The surface this nanobody covers is a helical face of a four helix bundle protein from Flavobacteriaceae, where acidic and basic side chains surround a few tyrosines and aliphatic residues.

Target: MTSAELEYRLIDFAVGCIKLTKTVVKSFAAEHMSGQLIRSSTSSALNYSESIGASSYRDYINKMQICLKELRESKTNLIIQSKSDFYEDNKATEYLIEEANELVKIFSKSIATSKQNNKKI

Starting nanobody: EVQLVESGGGLVQPGGSLRLSCAASGSIRIILFTAWYRQAPGKGRELVAGIFPSGLEAYADSVKGRFTISRDNAKNTLYLQMNSLRPEDTAVYYCAFRILTPGEIFSSYYWGQGTLVTVSS

The predicted pose of the binder on its target:
Amino acid sequence: MTSAELEYRLIDFAVGCIKLTKTVVKSFAAEHMSGQLIRSSTSSALNYSESIGASSYRDYINKMQICLKELRESKTNLIIQSKSDFYEDNKATEYLIEEANELVKIFSKSIATSKQNNKKI
Amino acid sequence: EVQLVESGGGLVQPGGSLRLSCAASGSIRIILFTAWYRQAPGKGRELVAGIFPSGLEAYADSVKGRFTISRDNAKNTLYLQMNSLRPEDTAVYYCAFRILTPGEIFSSYYWGQGTLVTVSS
Repeated sequence: MTSAELEYRLIDFAVGCIKLTKTVVKSFAAEHMSGQLIRSSTSSALNYSESIGASSYRDYINKMQICLKELRESKTNLIIQSKSDFYEDNKATEYLIEEANELVKIFSKSIATSKQNNKKI
Repeated sequence: EVQLVESGGGLVQPGGSLRLSCAASGSIRIILFTAWYRQAPGKGRELVAGIFPSGLEAYADSVKGRFTISRDNAKNTLYLQMNSLRPEDTAVYYCAFRILTPGEIFSSYYWGQGTLVTVSS
């Protein structure tokens, strides 16, 4: 998977989260959690885009770790929303939870691999 | 078992049009990405166009404005409308679905057999 393909996956995830929040059953909790989800999901895509142009190994790893943190936050938020009946139809949340789960694993492995390669000195 | 069946390839003159189809069948739980890839002789396989579950579309720069991807979710069928075809569009075109099947933890890519498109005067 190329860096461009991963960037598109993160953008799709963020767009999916934004579209999901348009269908929420209105409540104080739902508005709060939706705002947090938009922030974390968009932040993951933006930080990955910045990591492509990173100026150093350390800058790259920092951006990638932010991506992972935001994806984990997004995944947990989506699970909370799903279990709290924020939506009449859970098809969109199911897809987003599964994609978030895969993206977390991709970033965890990519960071571990990058750290391993950096230790070869 | 998931199967993809492609159709619509052939020989066409420059400036002509073709429409590719790809029907997916089998045990499908969630479709996470659908796309057309192509492989020209002596080159690697490249993304031509894709659709994400959010509705986000991605196009290679070389085909933007000439090719249109679309899908029929009821039929699990993916289409590629190729207009203003050029000799450099000559390739084997593959459809790909990233699918999570029942009982699987990770999605997998499923590929069609490929369909040859030849653009020649």

Numbering runs sequentially along each chain and follows no antibody scheme. All structures and binding outcomes here are computed, and none has been checked by experiment. Each variant is built on the baseline, meaning the best design so far, and compared with it. Changes are always in the binder.

First comes F106L in CDR3, where the phenylalanine rests against the target's E102 and K105. With this variant adopted, the binder is predicted to bind about as before. Leucine reaches the same residues, so the ring seems unnecessary. The baseline keeps F106.

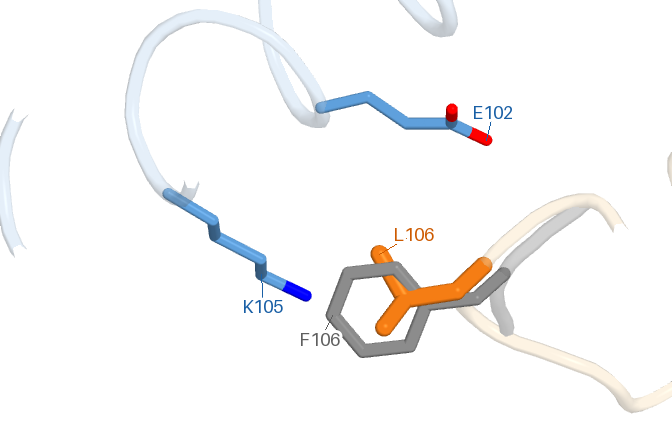
F106L beside the target's E102 and K105, with the old side chain in gray, the new one in orange and target residues in blue. Dashes in these pictures mark polar contacts in a single prediction; only those that persist from model to model count as bonds in the text.

R29T replaces a CDR1 arginine that forms salt bridges with the target's E94 and E98. Relative to the baseline, it greatly weakens the predicted association. The variant cannot be placed reliably on the target. Threonine has neither arginine's reach nor its charge, which may explain the loss, and R29 stays.

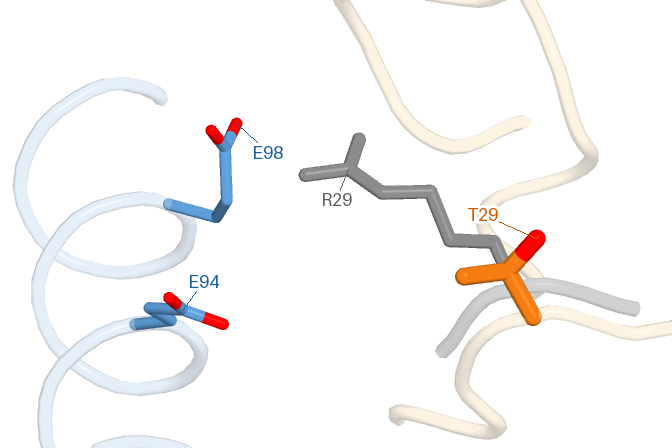
R29T with the target's E94 and E98.

S107N changes a CDR3 serine that hydrogen-bonds to the target's E102 through both backbone and side chain. With it in place, the binder is predicted to fall far short of the baseline. No dependable pose emerges. Perhaps the longer amide cannot reproduce serine's compact grip on the carboxylate. S107 is retained.

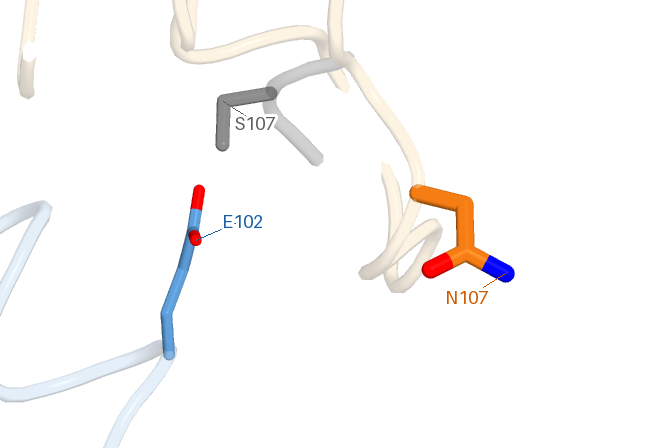
S107N laid onto the earlier design's pose, near the target's E102.

S54Y is in CDR2. The serine's backbone hydrogen-bonds to the target's D12 and K19, while its side chain bonds to D12 and lies against V15. The computed outcome is a loss of binding. The pose is uncertain, but a large ring plausibly crowds a spot where the backbone approaches the helix so closely. The serine stays.

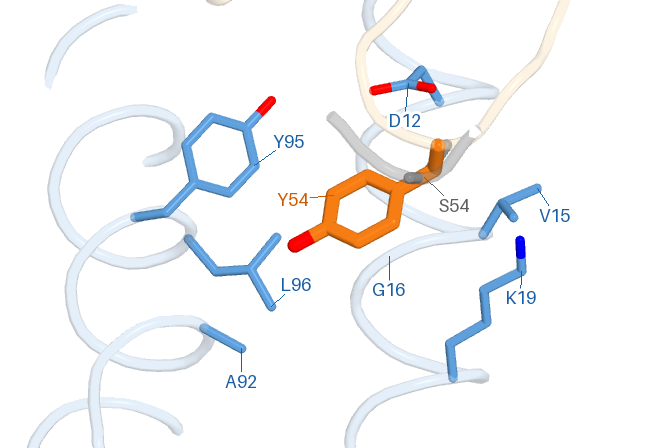
S54Y with target residues including D12, V15, G16, K19 and Y95.

L56V shortens a CDR2 leucine that contacts the target's I11 and D12. The short version: binding is predicted to improve. Valine keeps D12 and trades I11 for V15, so a compact, branched side chain may sit more comfortably against this helix. L56V enters the baseline.

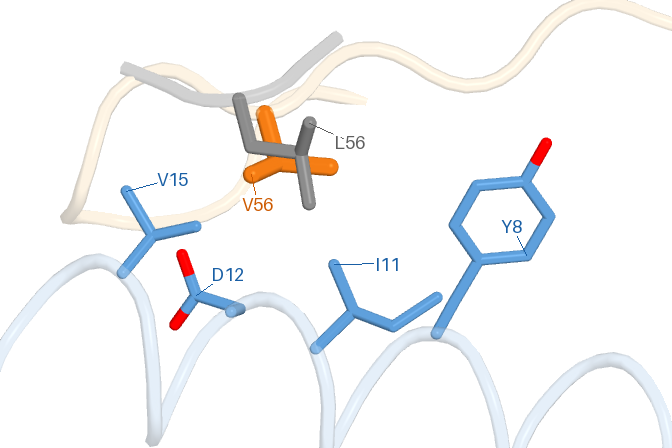
L56V among the target's Y8, I11, D12 and V15.

Next is L32S+A58V. L32 in CDR1 only grazes the target's Y95, E99 and E102, and A58 in CDR2 touches its Y8. Once the pair is adopted, the binder is predicted to bind more tightly.

S32 just brushes Y95, and V58 stays against Y8. Elsewhere, the binder's F33 and R98 pick up the target's E5 and V56 reaches I11, while R29 and I30 leave E98 and R98 leaves E99. Valine may cover the tyrosine better, or removing leucine may let the binder settle differently. Neither change is tested alone, and both carry forward.

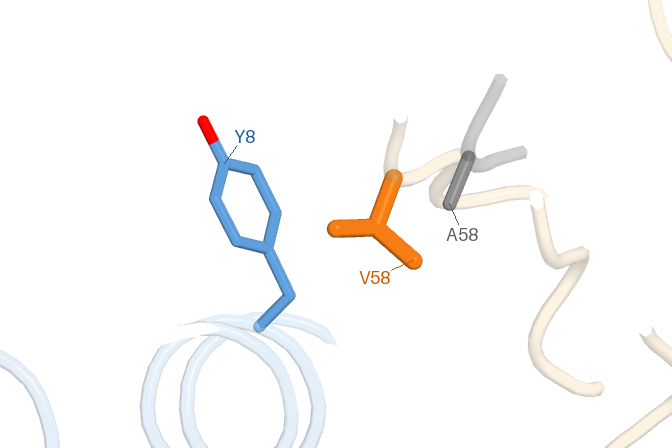
A58V next to the target's Y8.

L100R puts a charge in CDR3, where the leucine now leans on the target's Y95. Relative to the baseline, it strengthens the modelled association. The arginine lies along E98 and forms salt bridges with E99 and E102. Pairing with this acidic cluster apparently outweighs the nearness of the target's positive R9. R100 joins the baseline.

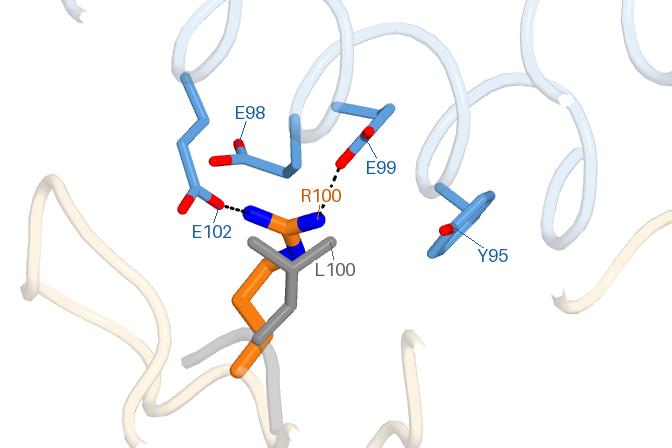
L100R with the target's Y95, E98, E99 and E102.

Y109N replaces a CDR3 tyrosine that hydrogen-bonds to the target's E5 in the current baseline. With it in place, the binder does far worse in the prediction. Asparagine makes no lasting target contact, probably because it is too short to reach the glutamate. A new backbone hydrogen bond from the binder's V56 to D12 does not compensate, and Y109 stays.

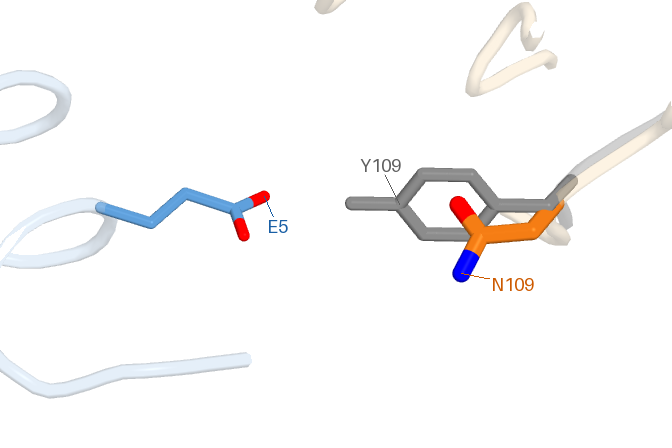
Y109N and the target's E5.

P53G+F106G removes side chains from CDR2 and CDR3. P53 rests on the target's Y95, and F106 now lies across K105, I106 and K109. The predicted outcome is no real change in binding.

Both glycines make only glancing contact. However, the binder's S32 settles on Y95 and the backbones of G55 and V56 bond to D12, though the S54 bond to G16 and the R98 salt bridge to E5 disappear. Either these side chains contribute little or the rearrangement offsets their loss. The baseline is unchanged.

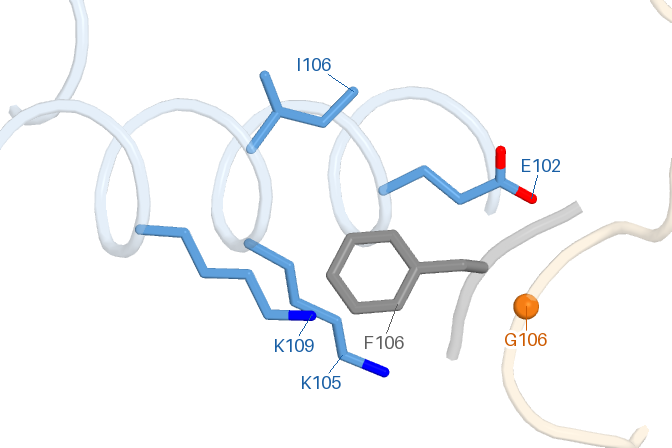
F106G with the target's E102, K105, I106 and K109.

S107N now appears on the updated baseline, where serine still holds the target's E102 by backbone and side chain. In short, the prediction is worse binding. Asparagine hydrogen-bonds to E102, but the backbone bond is gone, and the binder's R98 and F106 lose their packing with R9 and K105, despite some new contacts elsewhere. Both backgrounds suggest that serine's small size helps hold the loop close, so it stays.

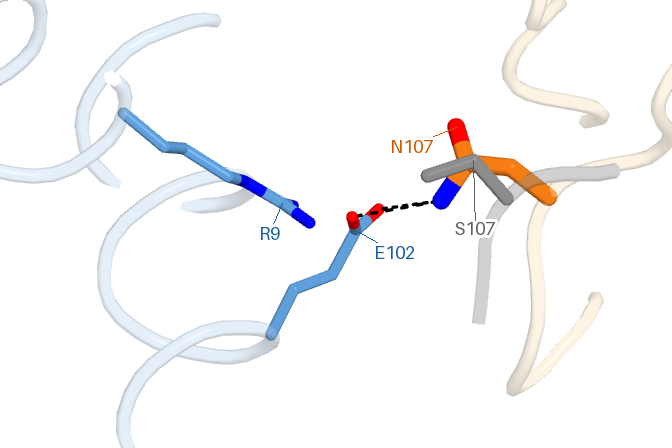
S107N with the target's R9 and E102.

V56Y enlarges a valine that by now nestles among the target's Y8, I11, D12 and V15. Once it is adopted, the binder is expected to bind more loosely. Tyrosine keeps all of these but V15 and contacts appear elsewhere, yet the neighboring S54 loses its hydrogen bonds to the backbone of D12 and G16. The ring probably nudges CDR2 off the helix. V56 remains.

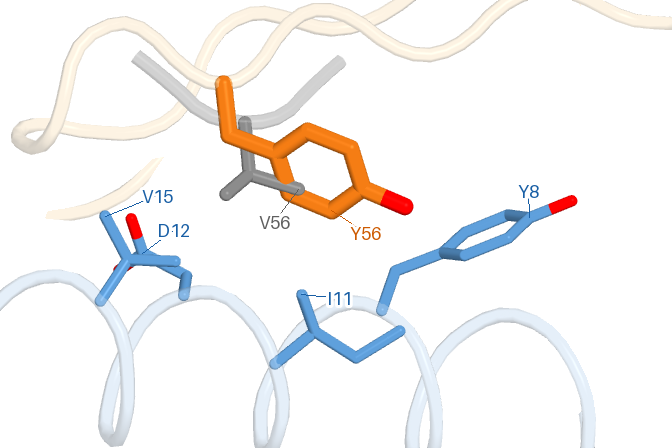
V56Y among the target's Y8, I11, D12 and V15.

G55I adds a side chain to a CDR2 glycine that only skims the target's D12. Relative to the baseline, it sharply weakens the computed association. Isoleucine hardly meets D12 or K19, while the binder's V56 loses I11, R98 loses E5 and F106 loses I106. The local contacts do not explain so large a drop; the turn may need a backbone shape that glycine adopts most easily. G55 is kept.

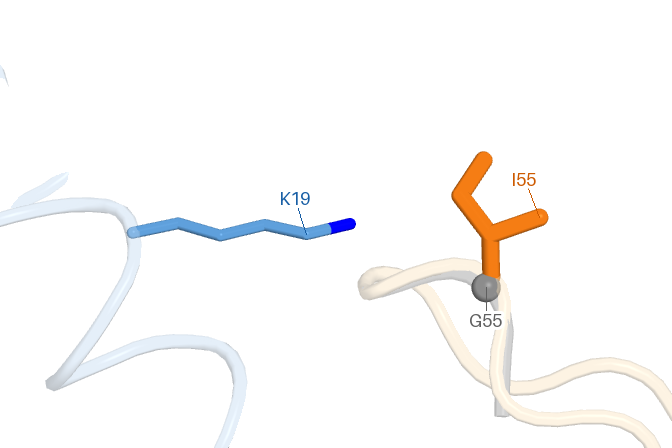
G55I near the target's K19.

R98G removes a CDR3 arginine that forms a salt bridge with the target's E5 and lies against R9 despite their like charges. With this change, the binder is predicted to trail the baseline badly. There is no trustworthy pose to inspect. Losing the salt bridge and packing, and perhaps loosening the base of the loop, likely costs more than any relief from repulsion. R98 stays.

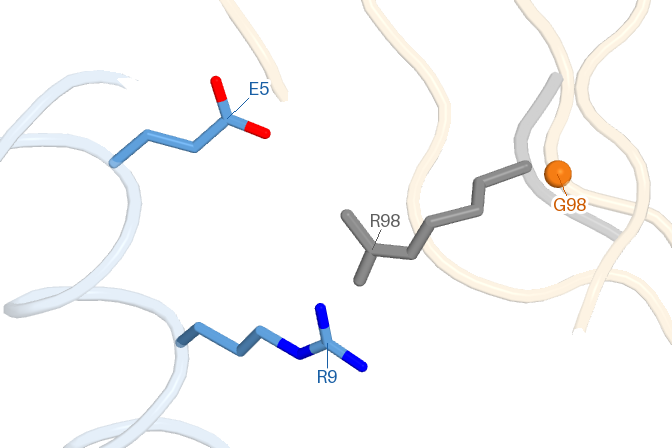
R98G laid onto the earlier design's pose, with the target's E5 and R9.

F52A trims a CDR2 phenylalanine that sits against the target's Y8, R9 and D12. The predicted outcome is a large loss of binding, with no well-defined pose. A methyl group presumably leaves bare the surface that the ring covers. The baseline keeps F52.

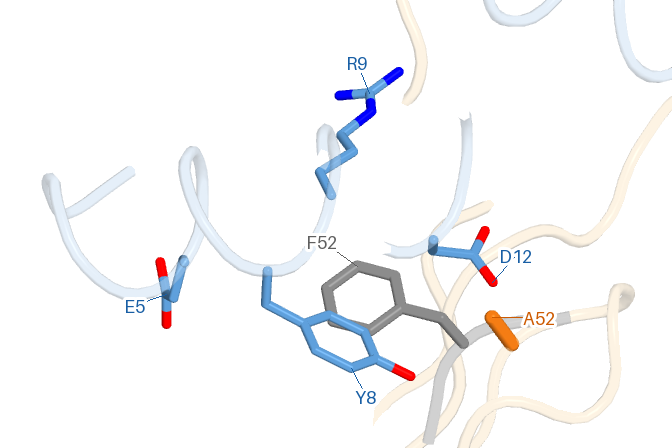
F52A with the target's E5, Y8, R9 and D12.

P53G+V56L changes the proline on the target's Y95 and the valine among Y8, I11, D12 and V15. The short version: binding is expected to be worse.

G53 makes only faint contact, and L56 retains just D12. The binder's S54 gains a bond to the D12 side chain but loses those to the target backbone, a loss also seen with V56Y. Leucine is the likelier cause, given the L56V result and the earlier tolerance of P53G in a pair, but this variant cannot separate them. Neither is kept.

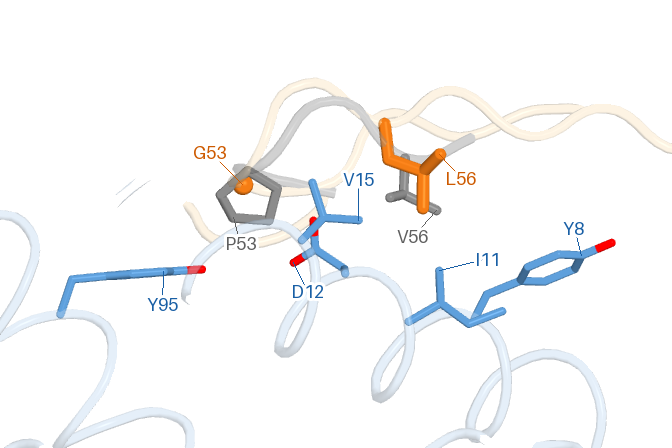
V56L and P53G with the target's Y8, I11, D12, V15 and Y95.

S54D alters the serine that now bonds to the target's D12, G16 and K19 and touches V15. Once it is adopted, the binder is predicted to bind far more loosely, and its placement becomes unreliable. Aspartate would bring a negative charge beside D12 and cannot donate a hydrogen bond as the hydroxyl does. Together with S54Y, this suggests a site suited to a small, neutral donor. S54 remains.

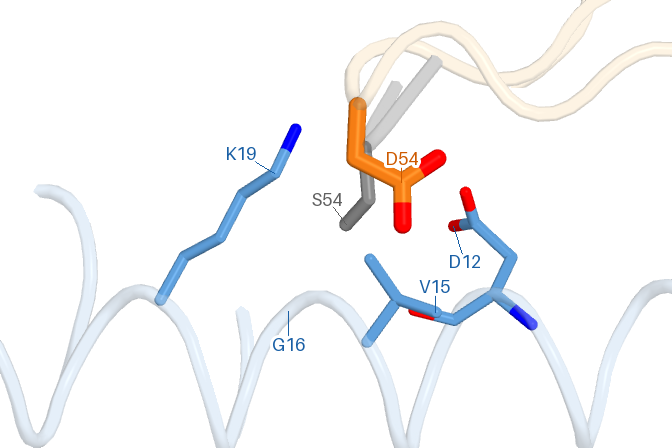
S54D laid onto the earlier design's pose, with the target's D12, V15, G16 and K19.

F33L+F106V replaces the CDR1 ring against the target's E5 and the CDR3 ring across K105, I106 and K109. Relative to the baseline, the pair weakens the predicted association. L33 scarcely reaches E5, and V106 only brushes E102. Since position 106 has tolerated leucine and, in a pair, glycine, suspicion falls on F33L, though it is not isolated. Both phenylalanines stay.

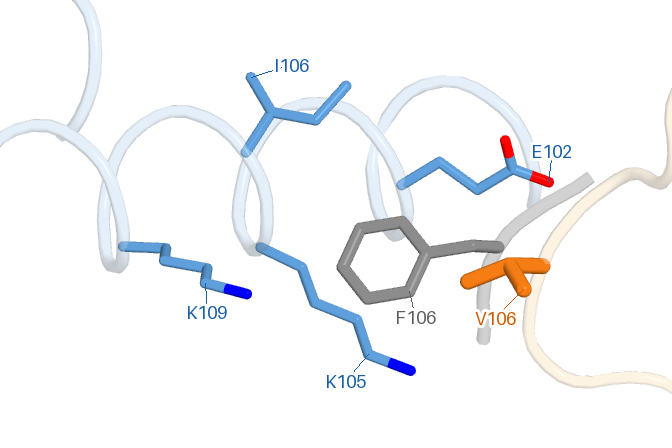
F106V with the target's E102, K105, I106 and K109.

F52L offers an aliphatic substitute for the ring on the target's Y8, R9 and D12. With it in place, the binder falls far below the baseline in the prediction and has no convincing pose. Since leucine fares poorly just as alanine does, hydrophobicity alone seems insufficient, and the broad, flat ring probably matters. F52 is retained.

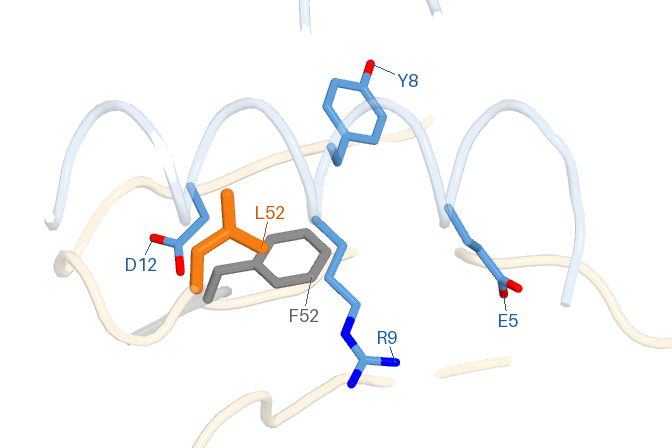
F52L with the target's E5, Y8, R9 and D12.

The best design overall is L32S+L56V+A58V+L100R. It is predicted to bind far better than the starting nanobody, with a confidently modelled interface.

Final nanobody: EVQLVESGGGLVQPGGSLRLSCAASGSIRIISFTAWYRQAPGKGRELVAGIFPSGVEVYADSVKGRFTISRDNAKNTLYLQMNSLRPEDTAVYYCAFRIRTPGEIFSSYYWGQGTLVTVSS

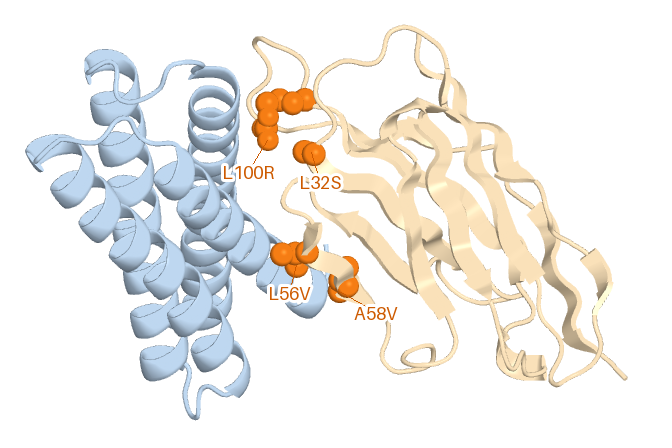
The final complex, with the target in pale blue, the binder in pale orange and side chains that differ from the start as orange spheres.

For this target, the predictions favor a close-fitting CDR2 on the helix running from Y8 to K19. That means an aromatic ring at binder position 52, a small hydroxyl at 54, glycine at 55 and a compact valine at 56. Valine at 58 and serine at 32 are supported only as a pair.

In CDR3, they favor side chains that complement the target's glutamates: R98 and the long Y109 for E5, R100 for E99 and E102, and the small S107 for E102. R29 matters in the starting design, although its salt bridges do not persist in the final one, and F33 is probably worth keeping. Position 106, and less certainly 53, looks more forgiving.

The changes they disfavor are extra bulk at 54 through 56, a negative charge facing the target's D12, an aliphatic replacement for F52, asparagine at 107, and shortening the side chains that reach E5.